# Mutants of a nanobody designed against a Mycena EthD domain-containing protein

Target, an EthD domain-containing protein from Mycena: MPQKSIKRNQHFNHDTTSKMTIRLIALMHRLPHVSFEEFDRHWGEIHGPLINSLPAVKSGLVKYKQFHISPETNAVLAARGLTIMPYDGIVEWEAEKLEDILELFASEEITQKILPDEKNFFERGSVQVITGDWKF

Starting nanobody, numbered sequentially along the chain: QWQLVESGGGLVQAGGSLRLSCTASGFAIRYGIMGWYRQTAGNEREWVAFISPKGRTTYADSVKGRFTISRDNAKNTVYLQMNSLKPEDTAVYYCATKFVIFFVRLEYWGQGTPVTVSS

A model of the two together, with the target as the first chain:
């Protein structure tokens, strides 16, 4: 794919409708035999760079963010009666259209680079997905 | 409830053309890879062409330059234009969709439409 030029947007009106972006959140559990520390390190240091090397991600067509949980802070909150969600990691994908994300996942590079590494740290069968957008 | 229904197959003389159609019901094709495969008796299905969600196309070497895959998302239909047909193109042609997101890999297949190219 050709590299897209970066636009500098000068916004002088306010559109009350949000730009129609697609935001896709996946909620992950680590593999049963992988410690949280190993999951967290592998995901951030190995898997993340693989994702960032993909052309659509490098160009900014698809944005990828990892939310790394804080077990220590979660434990403090749990001790005070809050219910903590049982996930080890949360990943966010963002693009202008769902098709942009689907095109990425249909690519040869996902199959060749990403799929082999997925088996090393998280449980595929328990992944849950939600879509939406930030309003505030 | 998801269905893919092929049409447009038939008998055609060598050098002729056919246009195959595949209409989906129960799901929108815009989100998946759409493809055509073909199969002769006693052989495995052979990949013919793919079209990605954003319209990028790829073809098997045996059909490149003669066949064109296209999609019309508004009609929920994918097409295969087959030109300069040869007897070796005789097969049952299958439409397929692949839906790939995260770790989900789904494939659905149509029932096939026969194409016979006579010399």

All structures and binding outcomes here are computed predictions, without experimental support.

## R56N

Binder Arg56, in CDR2, only grazes target Glu103. The predicted verdict on asparagine here is an impaired binder. The mutant cannot be placed reliably, but losing a positive charge beside an acidic helix may be the cause.

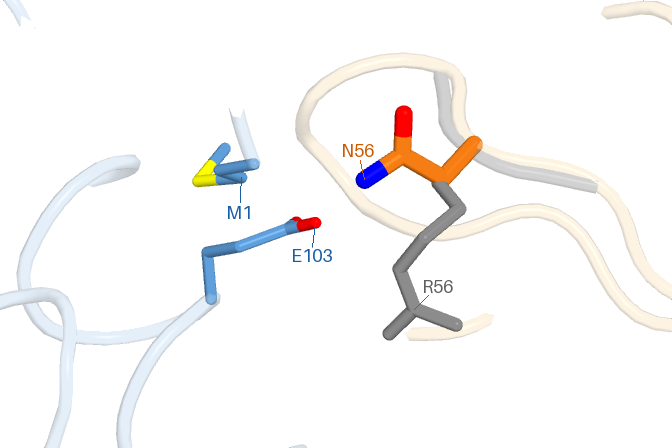
R56N overlaid on the parent's pose, with the old side chain gray, the new one orange, and target Met1 and Glu103 blue. Only one of the repeated predictions is pictured each time, with dashes for its possible hydrogen bonds; a bond that most other predictions lack is treated as absent in the text.

## S52Y

Binder Ser52, in CDR2, hydrogen-bonds to target Glu103. With tyrosine, the mutant is expected to bind about as well as the parent, which is retained. Tyr52 packs against Glu103, while binder Pro53 loses contact with it, so the new packing may just offset the losses.

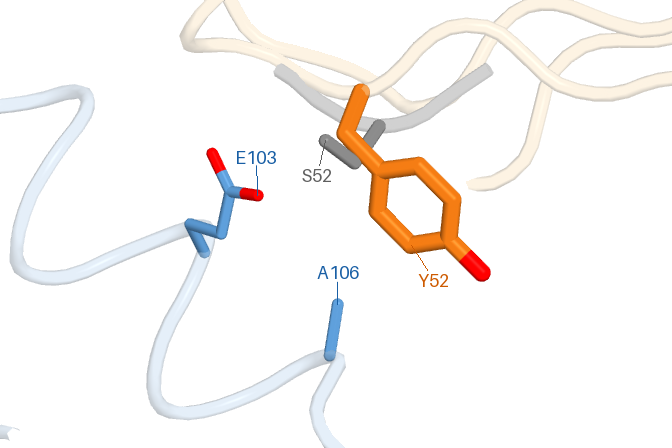
S52Y with target Glu103 and Ala106.

## K54L

Binder Lys54, in CDR2, lies against target Glu99, Asp100 and Glu103, with a salt bridge to Asp100 and a backbone hydrogen bond to Glu103. Leucine improves predicted affinity, and this mutant becomes the parent. Leu54 gives up Asp100 but keeps the other interactions. The salt bridge seems dispensable, and leucine may better suit the aliphatic stems of the glutamates.

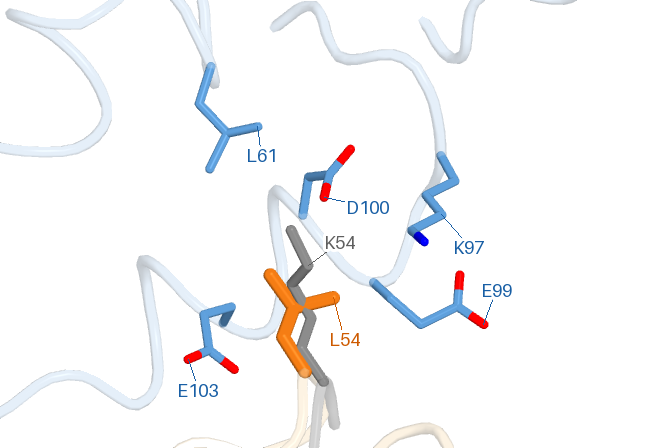
K54L with target Leu61, Lys97, Glu99, Asp100 and Glu103.

## L54V and I101D

Binder Leu54 contacts target Glu99 and Glu103, and binder Ile101, in CDR3, contacts target Leu102 and Phe105. The double mutant is predicted to underperform the parent by a wide margin. No reliable complex emerges. A carboxylate would probably be costly to bury against nonpolar residues, although the two mutations' effects cannot be separated.

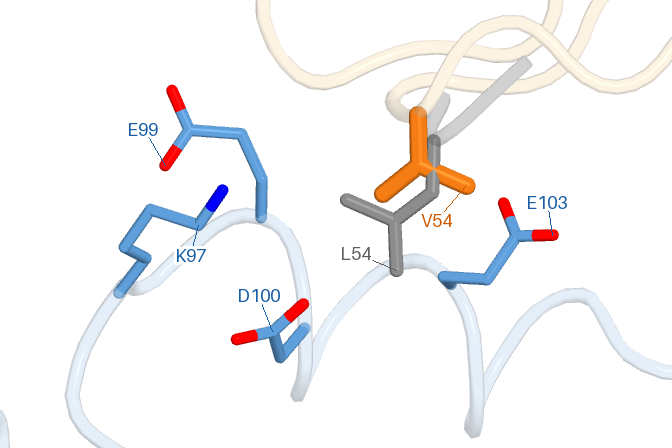
L54V with target Lys97, Glu99, Asp100 and Glu103.

## P53K

Binder Pro53, in CDR2, rests on target Leu102 and Glu103. The lysine mutant is dropped, with far weaker predicted binding. Its placement is uncertain; a long, charged side chain may fit poorly where the compact proline shapes the loop.

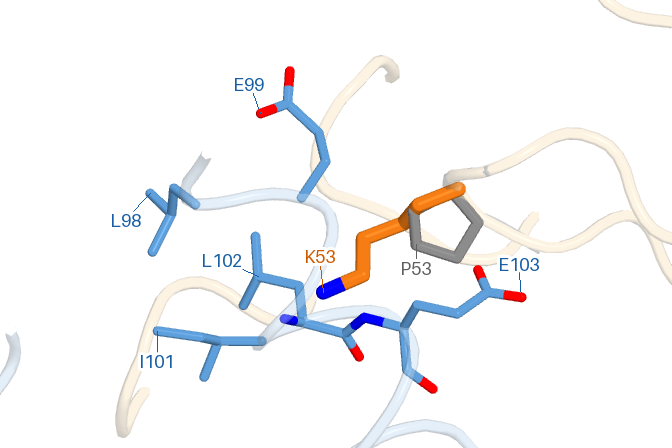
P53K overlaid on the parent's pose, near target Leu98, Glu99, Leu102 and Glu103.

## I101L

Binder Ile101 packs against target Leu102 and Phe105. For leucine, the computed verdict is an improved binder, and the mutation is carried forward. Leu101 keeps both contacts and adds Leu24, on a target strand. Branching farther from the backbone probably lets it reach deeper into this hydrophobic site.

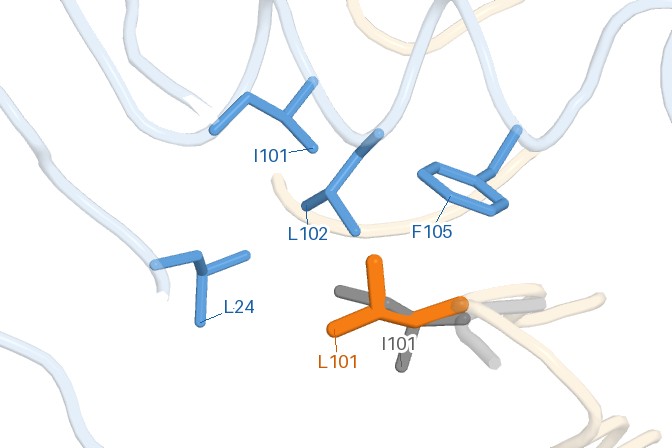
Binder I101L with target Leu24, Ile101, Leu102 and Phe105.

## S52T

Binder Ser52 still hydrogen-bonds to target Glu103. With threonine, modelled binding is about the same, so serine stays. Thr52 preserves the bond and adds packing on Glu103, and binder Arg105 settles against target Leu115. The retained hydroxyl apparently does the same job, and the extra contacts add little.

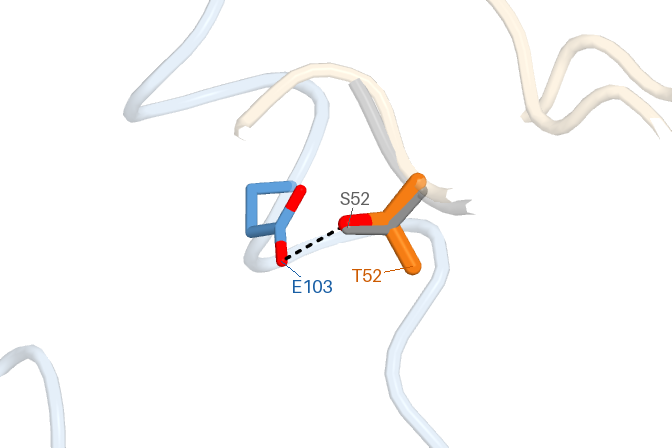
S52T with target Glu103.

## F102V

Binder Phe102, in CDR3, sits among target Leu24, Trp93, Phe105 and Val129. Valine greatly weakens predicted affinity. Val102 reaches only Phe105, and binder Tyr31 loses target Glu99. The short side chain probably leaves a largely hydrophobic pocket underfilled.

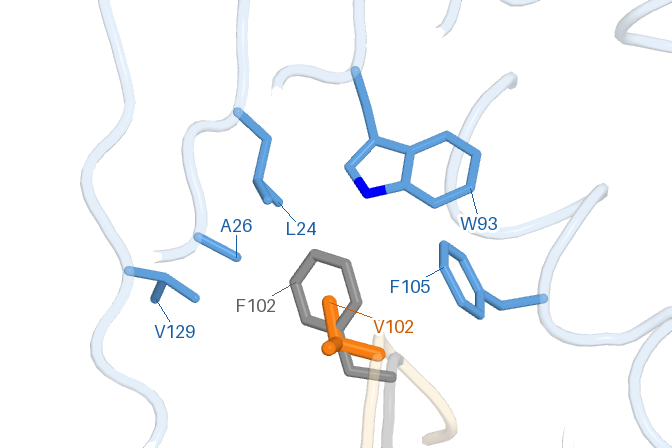
F102V with target Leu24, Ala26, Trp93, Phe105 and Val129.

## R105P

Binder Arg105, in CDR3, makes only glancing contact with target Thr111 and Leu115. The proline mutant falls far below the parent in predicted binding. Pro105 has no stable target contact. Binder Val100 and Phe102 gain target Ala106 and Val127, respectively, while binder Tyr31 and Pro53 lose target Glu99 and Glu103. These scattered changes suggest that proline distorts CDR3 and shifts the interface.

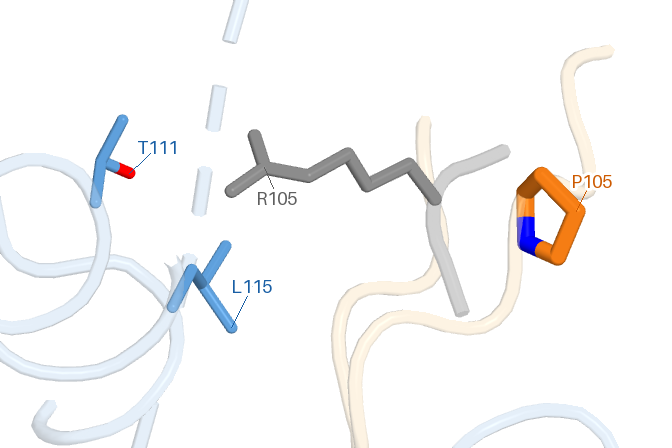
R105P with target Thr111 and Leu115.

## F102Y

The parent's Phe102 contacts target Leu24, Trp93, Phe105 and Val129. The tyrosine mutant is kept as the new parent, with stronger predicted binding. Tyr102 packs against target Ala26, Phe105, Phe122 and Val127, hydrogen-bonds to Trp93, and makes a backbone hydrogen bond to Arg124. It probably benefits from keeping an aromatic ring while offering a polar partner within the pocket.

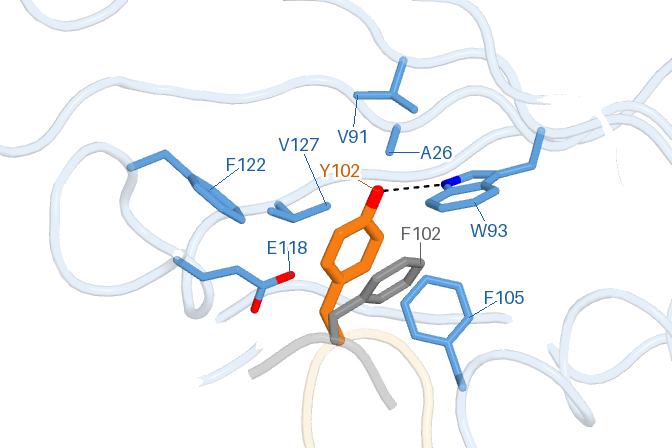
F102Y with target Ala26, Val91, Trp93, Phe105, Glu118, Phe122 and Val127.

## L101V

Binder Leu101 now lies against target Leu24 and Phe105. The predicted verdict on valine is a severely impaired binder. Val101 merely brushes target Leu102 and Phe105, and is probably too short for the site. Binder Pro53, Leu54 and Phe103 gain target Glu99, Asp100 and Val127, respectively, without making up the loss.

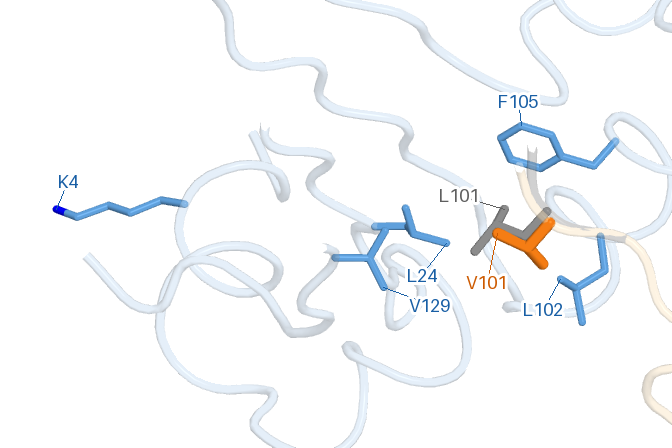
L101V with target Lys4, Leu24, Leu102, Phe105 and Val129.

## Y31H and L54V

Binder Tyr31, in CDR1, covers target Leu98, Glu99 and Leu102, while binder Leu54 meets target Glu99 and Glu103. With histidine and valine in their places, the mutant is expected to bind far worse. It has no dependable pose. Both smaller side chains may reduce packing along the helix, but neither can be blamed alone.

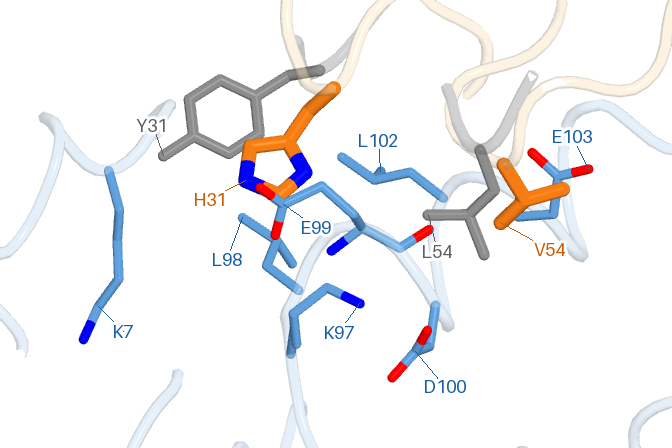
Y31H and L54V overlaid on the parent's pose, near target Leu98, Glu99, Leu102 and Glu103.

## F99V

Binder Phe99, in CDR3, packs against target Leu102. Valine sharply lowers predicted affinity. The complex is no longer modelled with confidence, suggesting that the large ring is needed to cover Leu102 or to support the loop.

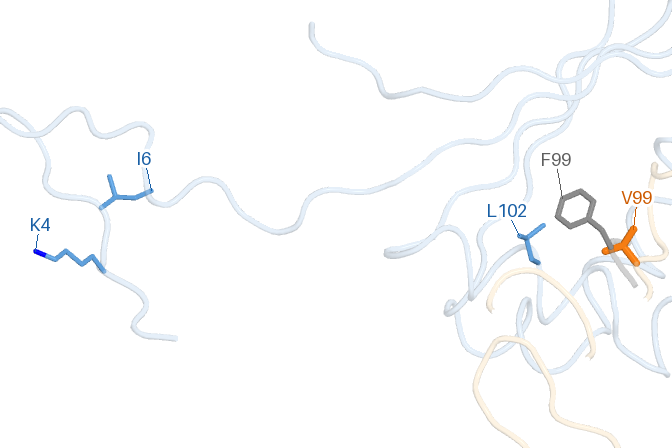
F99V with target Lys4, Ile6 and Leu102.

## R30S and F99T

Binder Arg30, in CDR1, forms a salt bridge with target Glu99, and binder Phe99 contacts target Leu102. The mutant bearing serine and threonine is computed to bind far less well than the parent. Its binding mode is unresolved. Given F99V, losing the ring could suffice, so the salt bridge's contribution remains unknown.

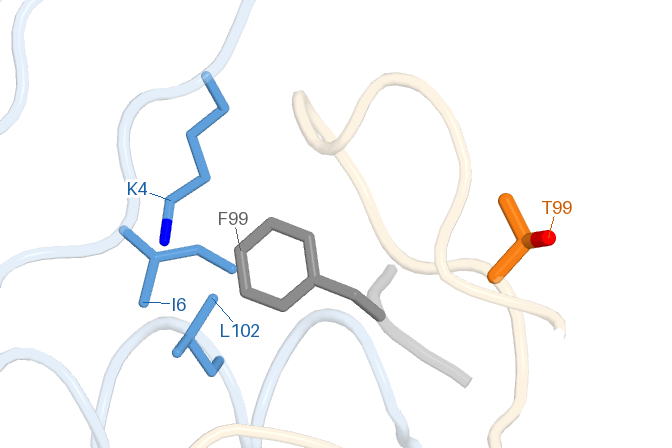
F99T overlaid on the parent's pose, near target Lys4, Ile6 and Leu102.

## V100I and F103G

In CDR3, binder Val100 rests on target Phe105, and binder Phe103 on target Arg124 and Gly125. The double mutant is kept as the parent, with better predicted binding. Ile100 and Gly103 only skim those same partners, and binder Tyr102 loses its backbone hydrogen bond to Arg124. The contacts do not explain the gain. Glycine might relieve loop strain, but neither mutation is tested alone.

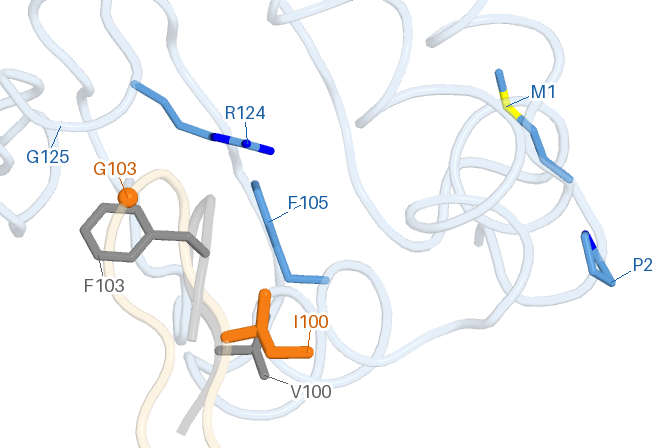
V100I and F103G with target Met1, Pro2, Phe105, Arg124 and Gly125.

## Y31R

Binder Tyr31 still covers target Leu98, Glu99 and Leu102. For arginine, the computed verdict is a greatly impaired binder. No trustworthy pose results. Although arginine could pair with Glu99, it is probably a poor substitute for a ring lying across the leucines.

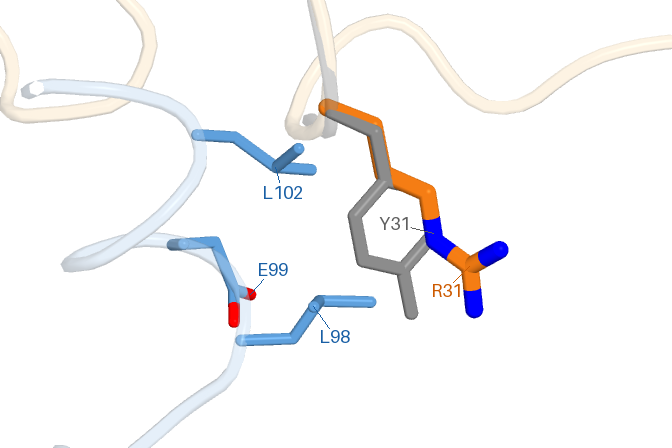
Y31R overlaid on the parent's pose, near target Leu98, Glu99 and Leu102.

## R56K

In the current parent, Arg56 forms a salt bridge with target Glu103. The lysine mutant is predicted to bind about equally well, and arginine stays. Lys56 touches Glu103 only lightly. Together with R56N, this suggests that a nearby positive charge matters more than a particular salt bridge.

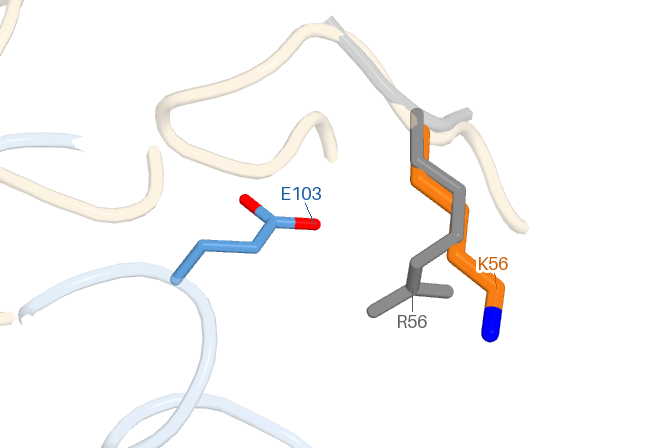
R56K with target Glu103.

## Y31W

The parent's Tyr31 lies across target Leu98, Glu99 and Leu102. Tryptophan weakens predicted affinity and is not adopted. Trp31 keeps the same partners and binder Pro53 gains target Glu99 and Leu102, but binder Leu101 loses target Leu102. The bulkier ring may disturb the neighboring CDR3 packing.

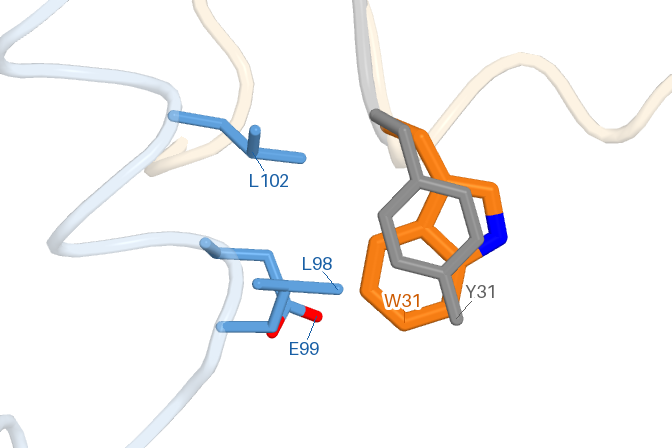
Y31W with target Leu98, Glu99 and Leu102.

## The highest-ranked design and what the predictions favor

The best design carries K54L, V100I, I101L, F102Y and F103G. Its interface is modelled with confidence, and it is predicted to bind far better than the starting nanobody.

Its sequence: QWQLVESGGGLVQAGGSLRLSCTASGFAIRYGIMGWYRQTAGNEREWVAFISPLGRTTYADSVKGRFTISRDNAKNTVYLQMNSLKPEDTAVYYCATKFILYGVRLEYWGQGTPVTVSS

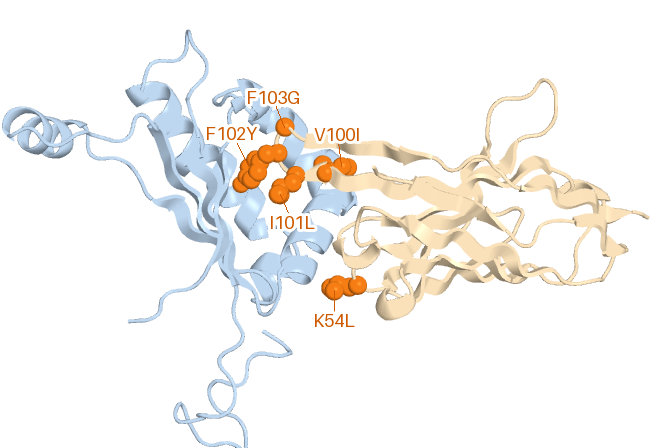
The final complex, with the target pale blue, the binder pale orange and the side chains that differ from the start as orange spheres.

The predictions favor a binder that fills the target's hydrophobic site around Leu24, Trp93, Leu102 and Phe105 with CDR3. This calls for phenylalanine at binder position 99, the reach of leucine at 101, and an aromatic ring at 102, preferably tyrosine, which can hydrogen-bond to target Trp93. Binder Ile100 and Gly103 are favored as a pair.

Along the target helix from Leu98 to Glu103, the predictions prefer tyrosine to arginine or tryptophan at binder position 31, proline at 53, leucine at 54 and a positive charge at 56. Position 52 accepts serine, threonine or tyrosine. Binder Arg30 pairs with target Glu99, though its separate value is untested.

The predictions argue against valine at binder positions 99, 101 or 102, against proline at 105, and against charged side chains beside the target's leucines, at binder positions 31, 53 and probably 101.